Antibody variants against a carboxymuconolactone decarboxylase-like protein

The starting design is an antibody Fv that sits against helices of its target, a carboxymuconolactone decarboxylase-like domain-containing protein. All structures and shifts in binding described here are computed, not measured.

Target: MSESREKGRQVVREMLGEEFLGAMDAAAASGGFGADAASLALENAFGDAWARPGLDRRSRSLVTLGMLIAQRTPWEFSNHVRIGLANGLTEKELEEVVLHAIPYVGFPAVSIALKACKDVLGEKVATVQE

Starting design: VH: EVQLVQSGAEVKKPGASVKVSCKASGYTFTDFFHHWVRQAPGQGLEWIGGIDTKHDDIKYRQKFQGRVTMTADTSTSTVYMELSSLRSEDTAVYYCARLWFYDPFVRPDEVRDVWGQGTLVTVSS VL: DVQVTQSPSSLSASVGDRVTITCRSSQSLSGFFGITFLSWYLHKPGKAPQLLIYEASKRASGVPDRFSGSGSGTDFTLTISSLQPEDFATYYCMQHVLGLRTFGQGTKVEIK

Numbering runs sequentially along each chain, not by an antibody scheme. The heavy-chain loops lie along the target from Glu18 to Ala26, and light-chain His96 and Arg101 meet target Glu19. Light-chain CDR-L1 covers a neighboring surface that includes target Phe20, Trp75 and Arg82. Each mutant is made from, and compared with, the incumbent, the best design so far.

1. What does heavy-chain p.Tyr102Asp do? It is predicted to impair binding severely. In CDR-H3, the tyrosine lies against target Gly22, Ala23 and Ala26, whereas the mutant cannot be placed reliably. Those small residues probably offer a flat, nonpolar surface that suits a ring better than a short, charged side chain.

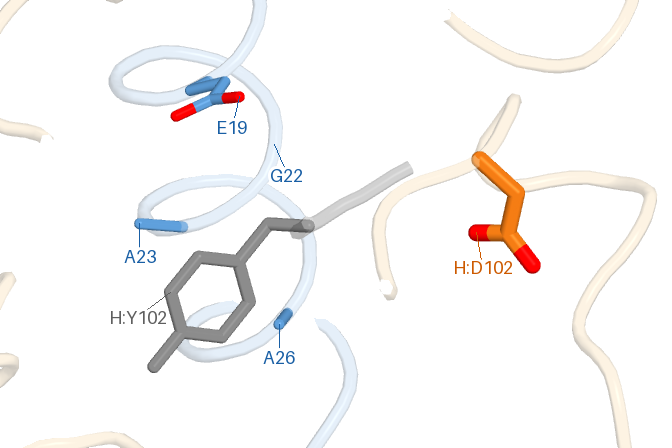
Heavy-chain p.Tyr102Asp is overlaid on the incumbent's pose, with the old side chain gray, the new one orange, and target Gly22, Ala23 and Ala26 blue. The close-ups each come from a single predicted structure, whose polar contacts are dashed; the discussion ignores those that don't recur across predictions.

2. How does heavy-chain p.His55Tyr fare? This mutant is far less likely to bind, by the model. The CDR-H2 histidine rests against target Glu18 and hydrogen-bonds to it, but no dependable arrangement emerges with tyrosine. The longer side chain may be unable to reproduce that bond's geometry.

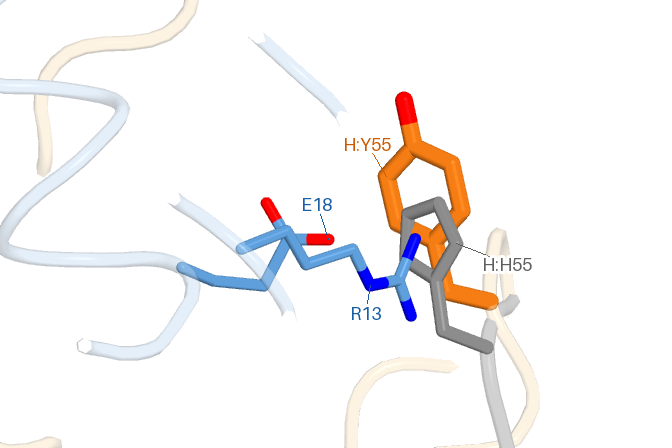
Heavy-chain p.His55Tyr is shown with target Arg13 and Glu18.

3. What follows from light-chain p.Phe32Ser? The modelled interface deteriorates sharply. This CDR-L1 phenylalanine nestles among target Leu16, Phe20, Met24, Phe46, Glu76, Asn79 and Ile83. With serine, the antibody's position becomes uncertain, probably because a small polar group leaves this largely hydrophobic pocket empty.

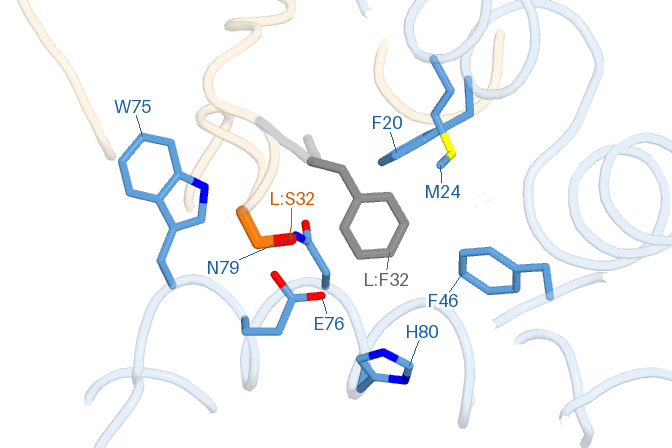
Light-chain p.Phe32Ser is overlaid on the incumbent's pose near target Phe20, Met24, Phe46 and Asn79.

4. What about light-chain p.Phe33Val, next along the loop? It is expected to enhance affinity, and the mutant becomes the incumbent. Valine keeps the contacts with target Ala37 and Ala38 but gives up Ala41. Nearby, light-chain Gln27 gains a hydrogen bond to target Arg82, light-chain Ser28 meets target Trp75, and light-chain Ser30 gains a backbone hydrogen bond with target Asn79. The smaller side chain may let the whole loop settle better.

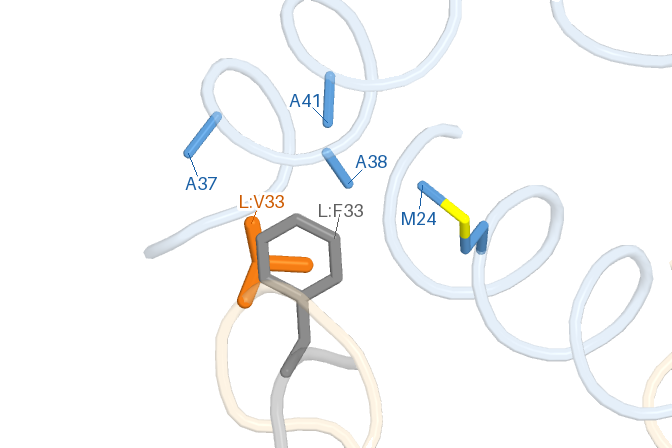
Light-chain p.Phe33Val is shown with target Ala37, Ala38 and Ala41.

5. How does heavy-chain p.Asp103Thr compare? The modelled interface improves, and the change is carried forward. The CDR-H3 aspartate has no consistent partner, while threonine grazes target Glu18 and Gly22. Heavy-chain Phe101 gains target Ala23, and heavy-chain Pro104 gains target Glu18 and Leu21, although light-chain Ile35 and Phe37 lose target Ala27 and Ala23, respectively. Removing a negative charge near the target's glutamates plausibly eases the loop's approach.

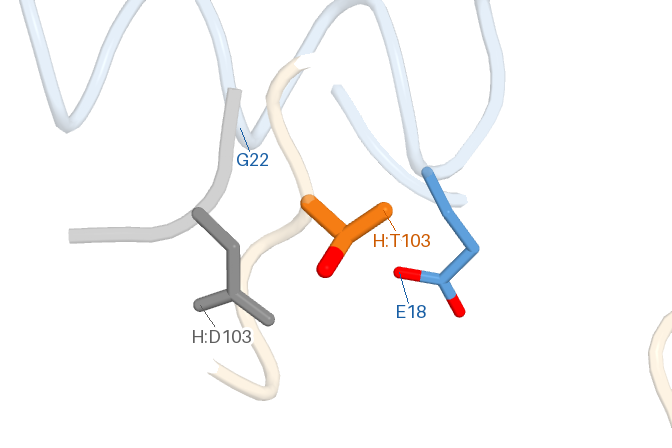
Heavy-chain p.Asp103Thr appears beside target Glu18 and Gly22.

6. What happens with heavy-chain p.Tyr102Pro? The change is computed to be highly unfavorable. Tyrosine covers target Gly22, Ala23 and Ala26, and proline yields no convincing complex. Like aspartate, it lacks the broad aromatic face that seems to matter here, and it may also distort the backbone.

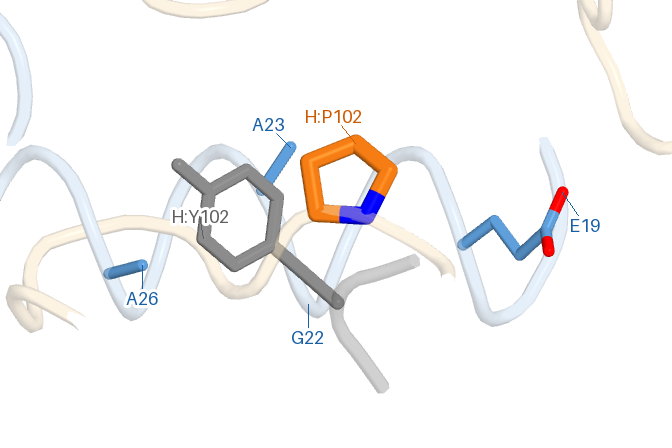
Heavy-chain p.Tyr102Pro is superimposed on the incumbent's pose by target Gly22, Ala23 and Ala26.

7. What comes of pairing heavy-chain p.Phe105Asn with light-chain p.Phe32Gln? The pair is expected to reduce affinity. Heavy-chain residue 105, in CDR-H3, trades packing against target Glu18 for a faint touch on Arg9. The light-chain glutamine retains target Phe20 and Met24 but loses Leu16, Phe46, Glu76 and Asn79, while heavy-chain Pro104 gains target Gly22. Poorer filling of the pocket is a plausible cause, though neither change is tested alone.

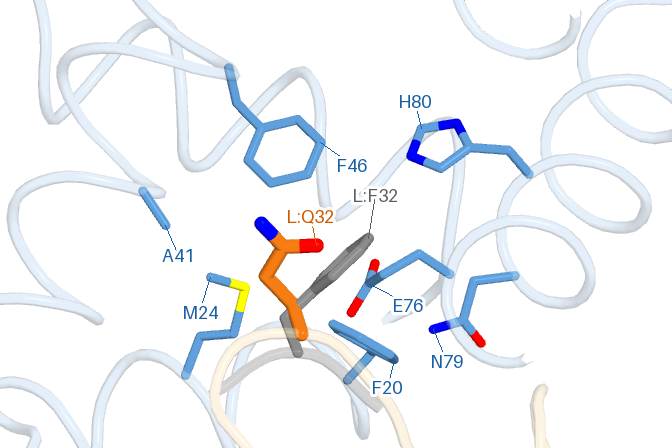
Light-chain p.Phe32Gln is shown among target Phe20, Met24, Phe46, Glu76 and Asn79.

8. How do heavy-chain p.Phe105Lys and light-chain p.Leu98Met work together? By the model, this mutant is less likely to bind. Lysine gives up the phenylalanine's contact with target Glu18 and finds no lasting partner, while the CDR-L3 methionine keeps target Arg82 and adds Leu16. The neighboring heavy-chain contacts gained in mutant 5 disappear, and the light-chain contacts lost there return. CDR-H3 may be shifting away, but neither change can be blamed individually.

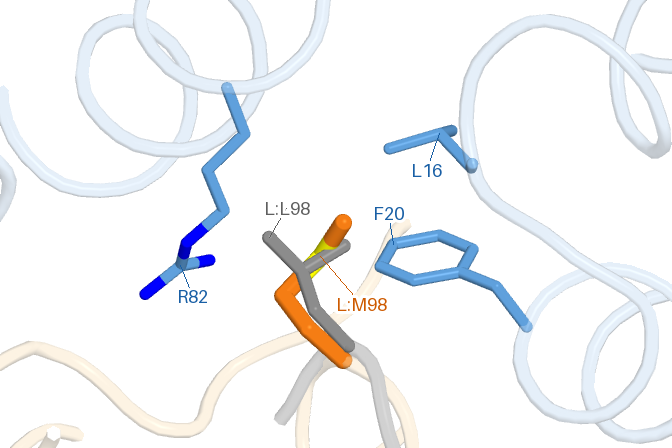
Light-chain p.Leu98Met appears with target Leu16, Phe20 and Arg82.

9. What is the effect of heavy-chain p.Arg107Thr? The modelled interface deteriorates greatly. The CDR-H3 arginine only brushes target Ala26 and Ala29, yet the mutant has no well-defined placement. Such light contacts do not explain so large an effect.

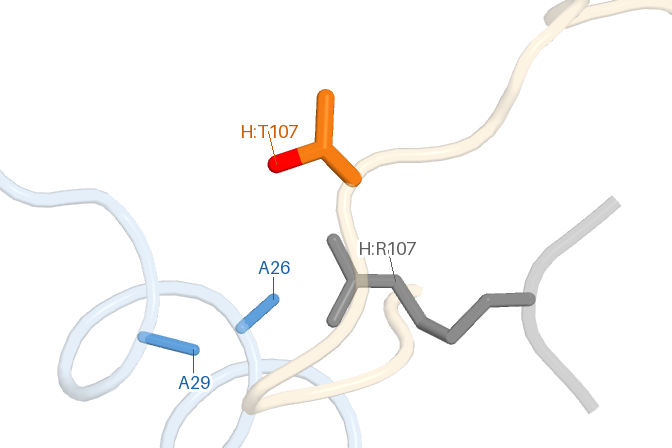
Heavy-chain p.Arg107Thr is overlaid on the incumbent's pose near target Ala26 and Ala29.

10. Where does light-chain p.Phe32Tyr lead? It is expected to reduce affinity drastically. Tyrosine adds only a hydroxyl to the ring lodged among target Phe20, Met24 and Phe46, but no reliable complex results. The pocket may lack either room or a hydrogen-bond partner for that polar tip.

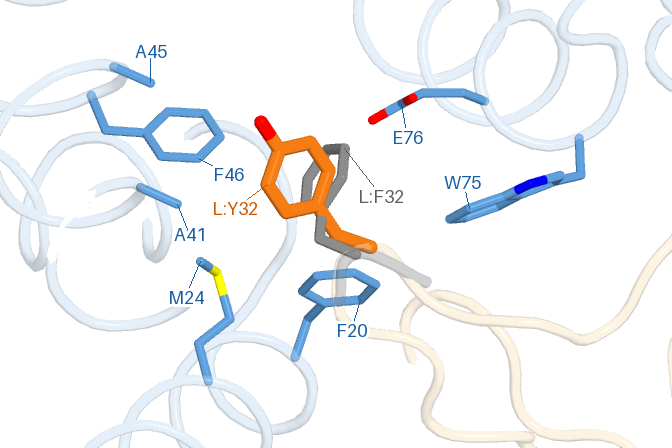
Light-chain p.Phe32Tyr is shown with target Phe20, Met24, Ala41, Ala45 and Phe46.

11. How does heavy-chain p.Phe101Val turn out? This change is computed to be strongly unfavorable. The CDR-H3 phenylalanine spans target Glu19 and Ala23, and valine leaves the binding arrangement unresolved. Although also hydrophobic, valine is probably too short to cover that stretch of helix.

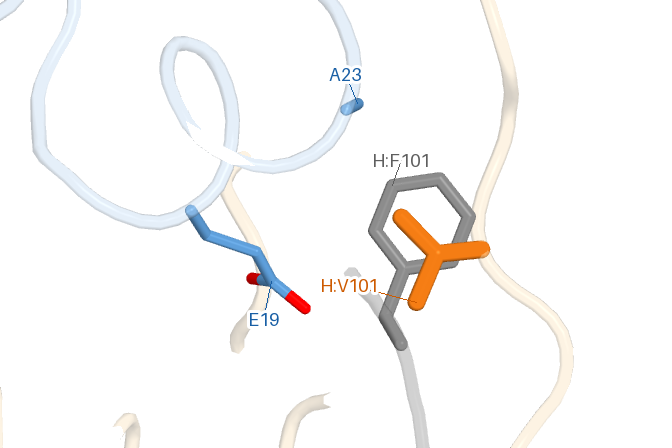
Heavy-chain p.Phe101Val appears beside target Glu19 and Ala23.

12. What results from light-chain p.Ser30Trp with light-chain p.Phe32Asn? Together they are predicted to impair binding severely. In the incumbent, the serine touches target Trp75 and has a backbone hydrogen bond with Asn79, while the phenylalanine fills its pocket. The mutant cannot be positioned with confidence. Crowding by tryptophan, lost hydrophobic packing with asparagine, or both could be responsible.

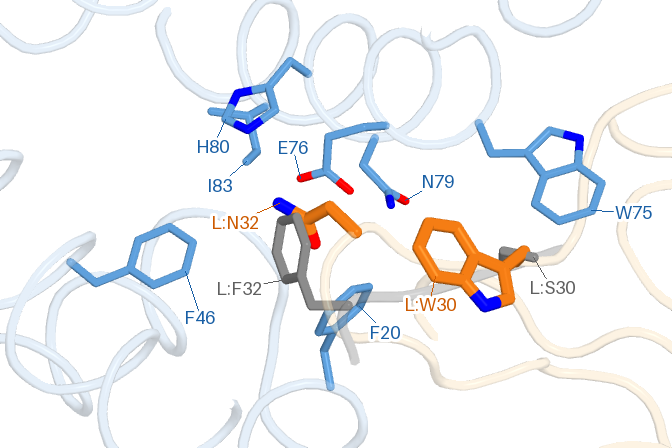
Light-chain p.Ser30Trp and p.Phe32Asn are superimposed on the incumbent's pose near target Phe20, Phe46, Trp75 and Asn79.

13. What does heavy-chain p.Asp52Lys bring? The model makes this mutant much less likely to bind. The CDR-H2 aspartate just reaches target Glu18, so lysine might seem a natural partner, yet no trustworthy placement emerges. The contacts leave this unexplained, though the aspartate may help organize the antibody's own loops.

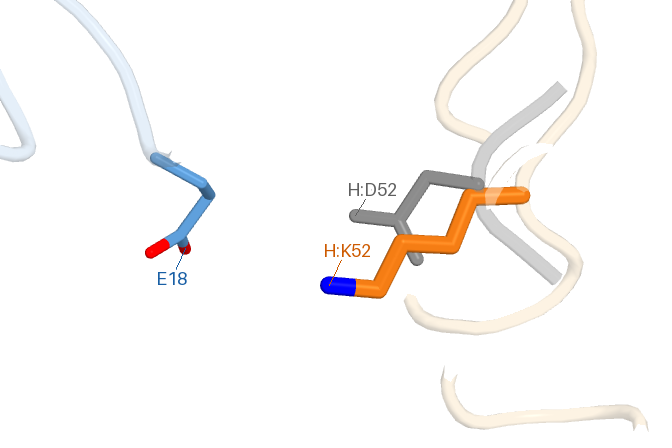
Heavy-chain p.Asp52Lys is overlaid on the incumbent's pose beside target Glu18.

14. How does heavy-chain p.Pro104Gln fare alongside light-chain p.Val97Ile? The combination is predicted to improve binding, and both changes enter the incumbent. Glutamine exchanges proline's packing against target Glu18 and Leu21 for glancing contacts with Arg9 and Asp25. In CDR-L3, isoleucine keeps valine's contact with target Arg82 and also reaches Phe20. Added hydrophobic contact or a more pliable CDR-H3 could contribute, but their effects cannot be separated.

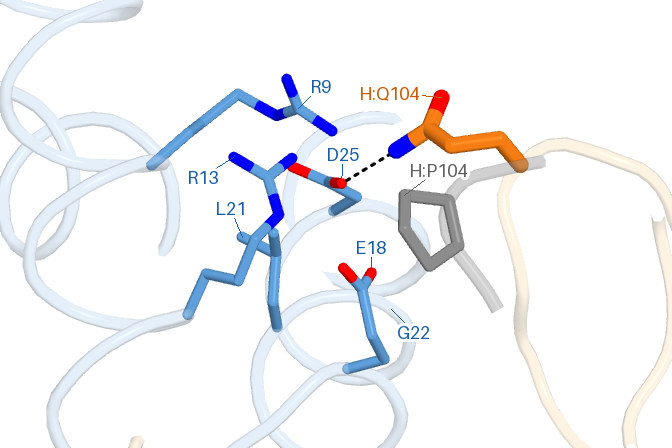
Heavy-chain p.Pro104Gln is shown with target Arg9, Glu18, Leu21 and Asp25.

15. What happens with light-chain p.Gly31Lys? The modelled interface deteriorates steeply. The CDR-L1 glycine skims target Phe20 and Asn79, whereas lysine presses against both and hydrogen-bonds to Asn79. However, its positive charge lies close to target Arg82. Light-chain Ser30 and Ser72 also lose target Trp75, and light-chain Phe32 loses target Asn79. Repulsion and displacement of the loop probably outweigh the new bond.

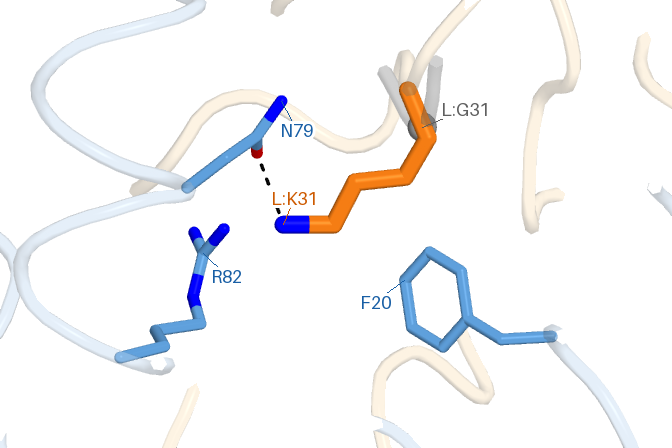
Light-chain p.Gly31Lys appears with target Phe20, Asn79 and Arg82.

The best design overall is mutant 14, which carries heavy-chain p.Asp103Thr and p.Pro104Gln with light-chain p.Phe33Val and p.Val97Ile. By the model, it is far more likely to bind than the starting design, and its interface is predicted with confidence.

Final design: VH: EVQLVQSGAEVKKPGASVKVSCKASGYTFTDFFHHWVRQAPGQGLEWIGGIDTKHDDIKYRQKFQGRVTMTADTSTSTVYMELSSLRSEDTAVYYCARLWFYTQFVRPDEVRDVWGQGTLVTVSS VL: DVQVTQSPSSLSASVGDRVTITCRSSQSLSGFVGITFLSWYLHKPGKAPQLLIYEASKRASGVPDRFSGSGSGTDFTLTISSLQPEDFATYYCMQHILGLRTFGQGTKVEIK

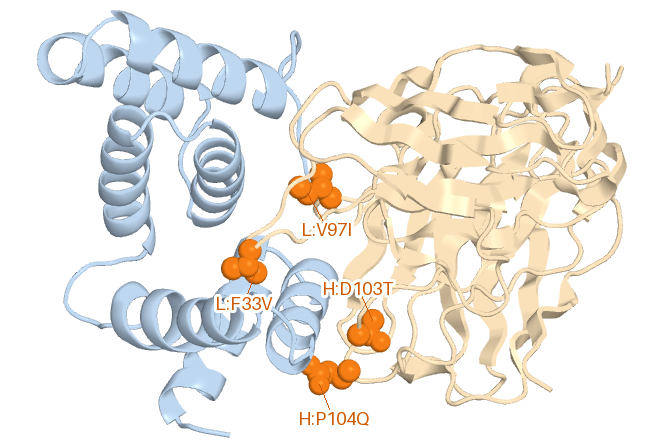
The final complex shows the target in pale blue and the antibody in pale orange, with side chains that differ from the start as orange spheres.

Against this target, the predictions favor phenylalanine at light-chain position 32, in the pocket lined by target Leu16, Phe20, Met24 and Phe46. They favor compact neighbors, light-chain Gly31 and Val33, in a loop that hydrogen-bonds to target Asn79 and Arg82. Along the target helix from Glu18 to Ala26, they favor aromatic heavy-chain Phe101 and Tyr102, followed by neutral Thr103. The target's Glu18 keeps heavy-chain His55 as a polar partner, and its Glu19 keeps light-chain His96 and Arg101, though the latter pair is never varied. Heavy-chain Gln104 and light-chain Ile97 are supported only in combination.

The predictions argue against shrinking or adding polarity to the pocket residue, removing the aromatic rings along the helix, and placing a positive charge beside target Arg82. They also favor retaining heavy-chain Asp52 and Arg107 despite their faint contacts and, less certainly, heavy-chain Phe105.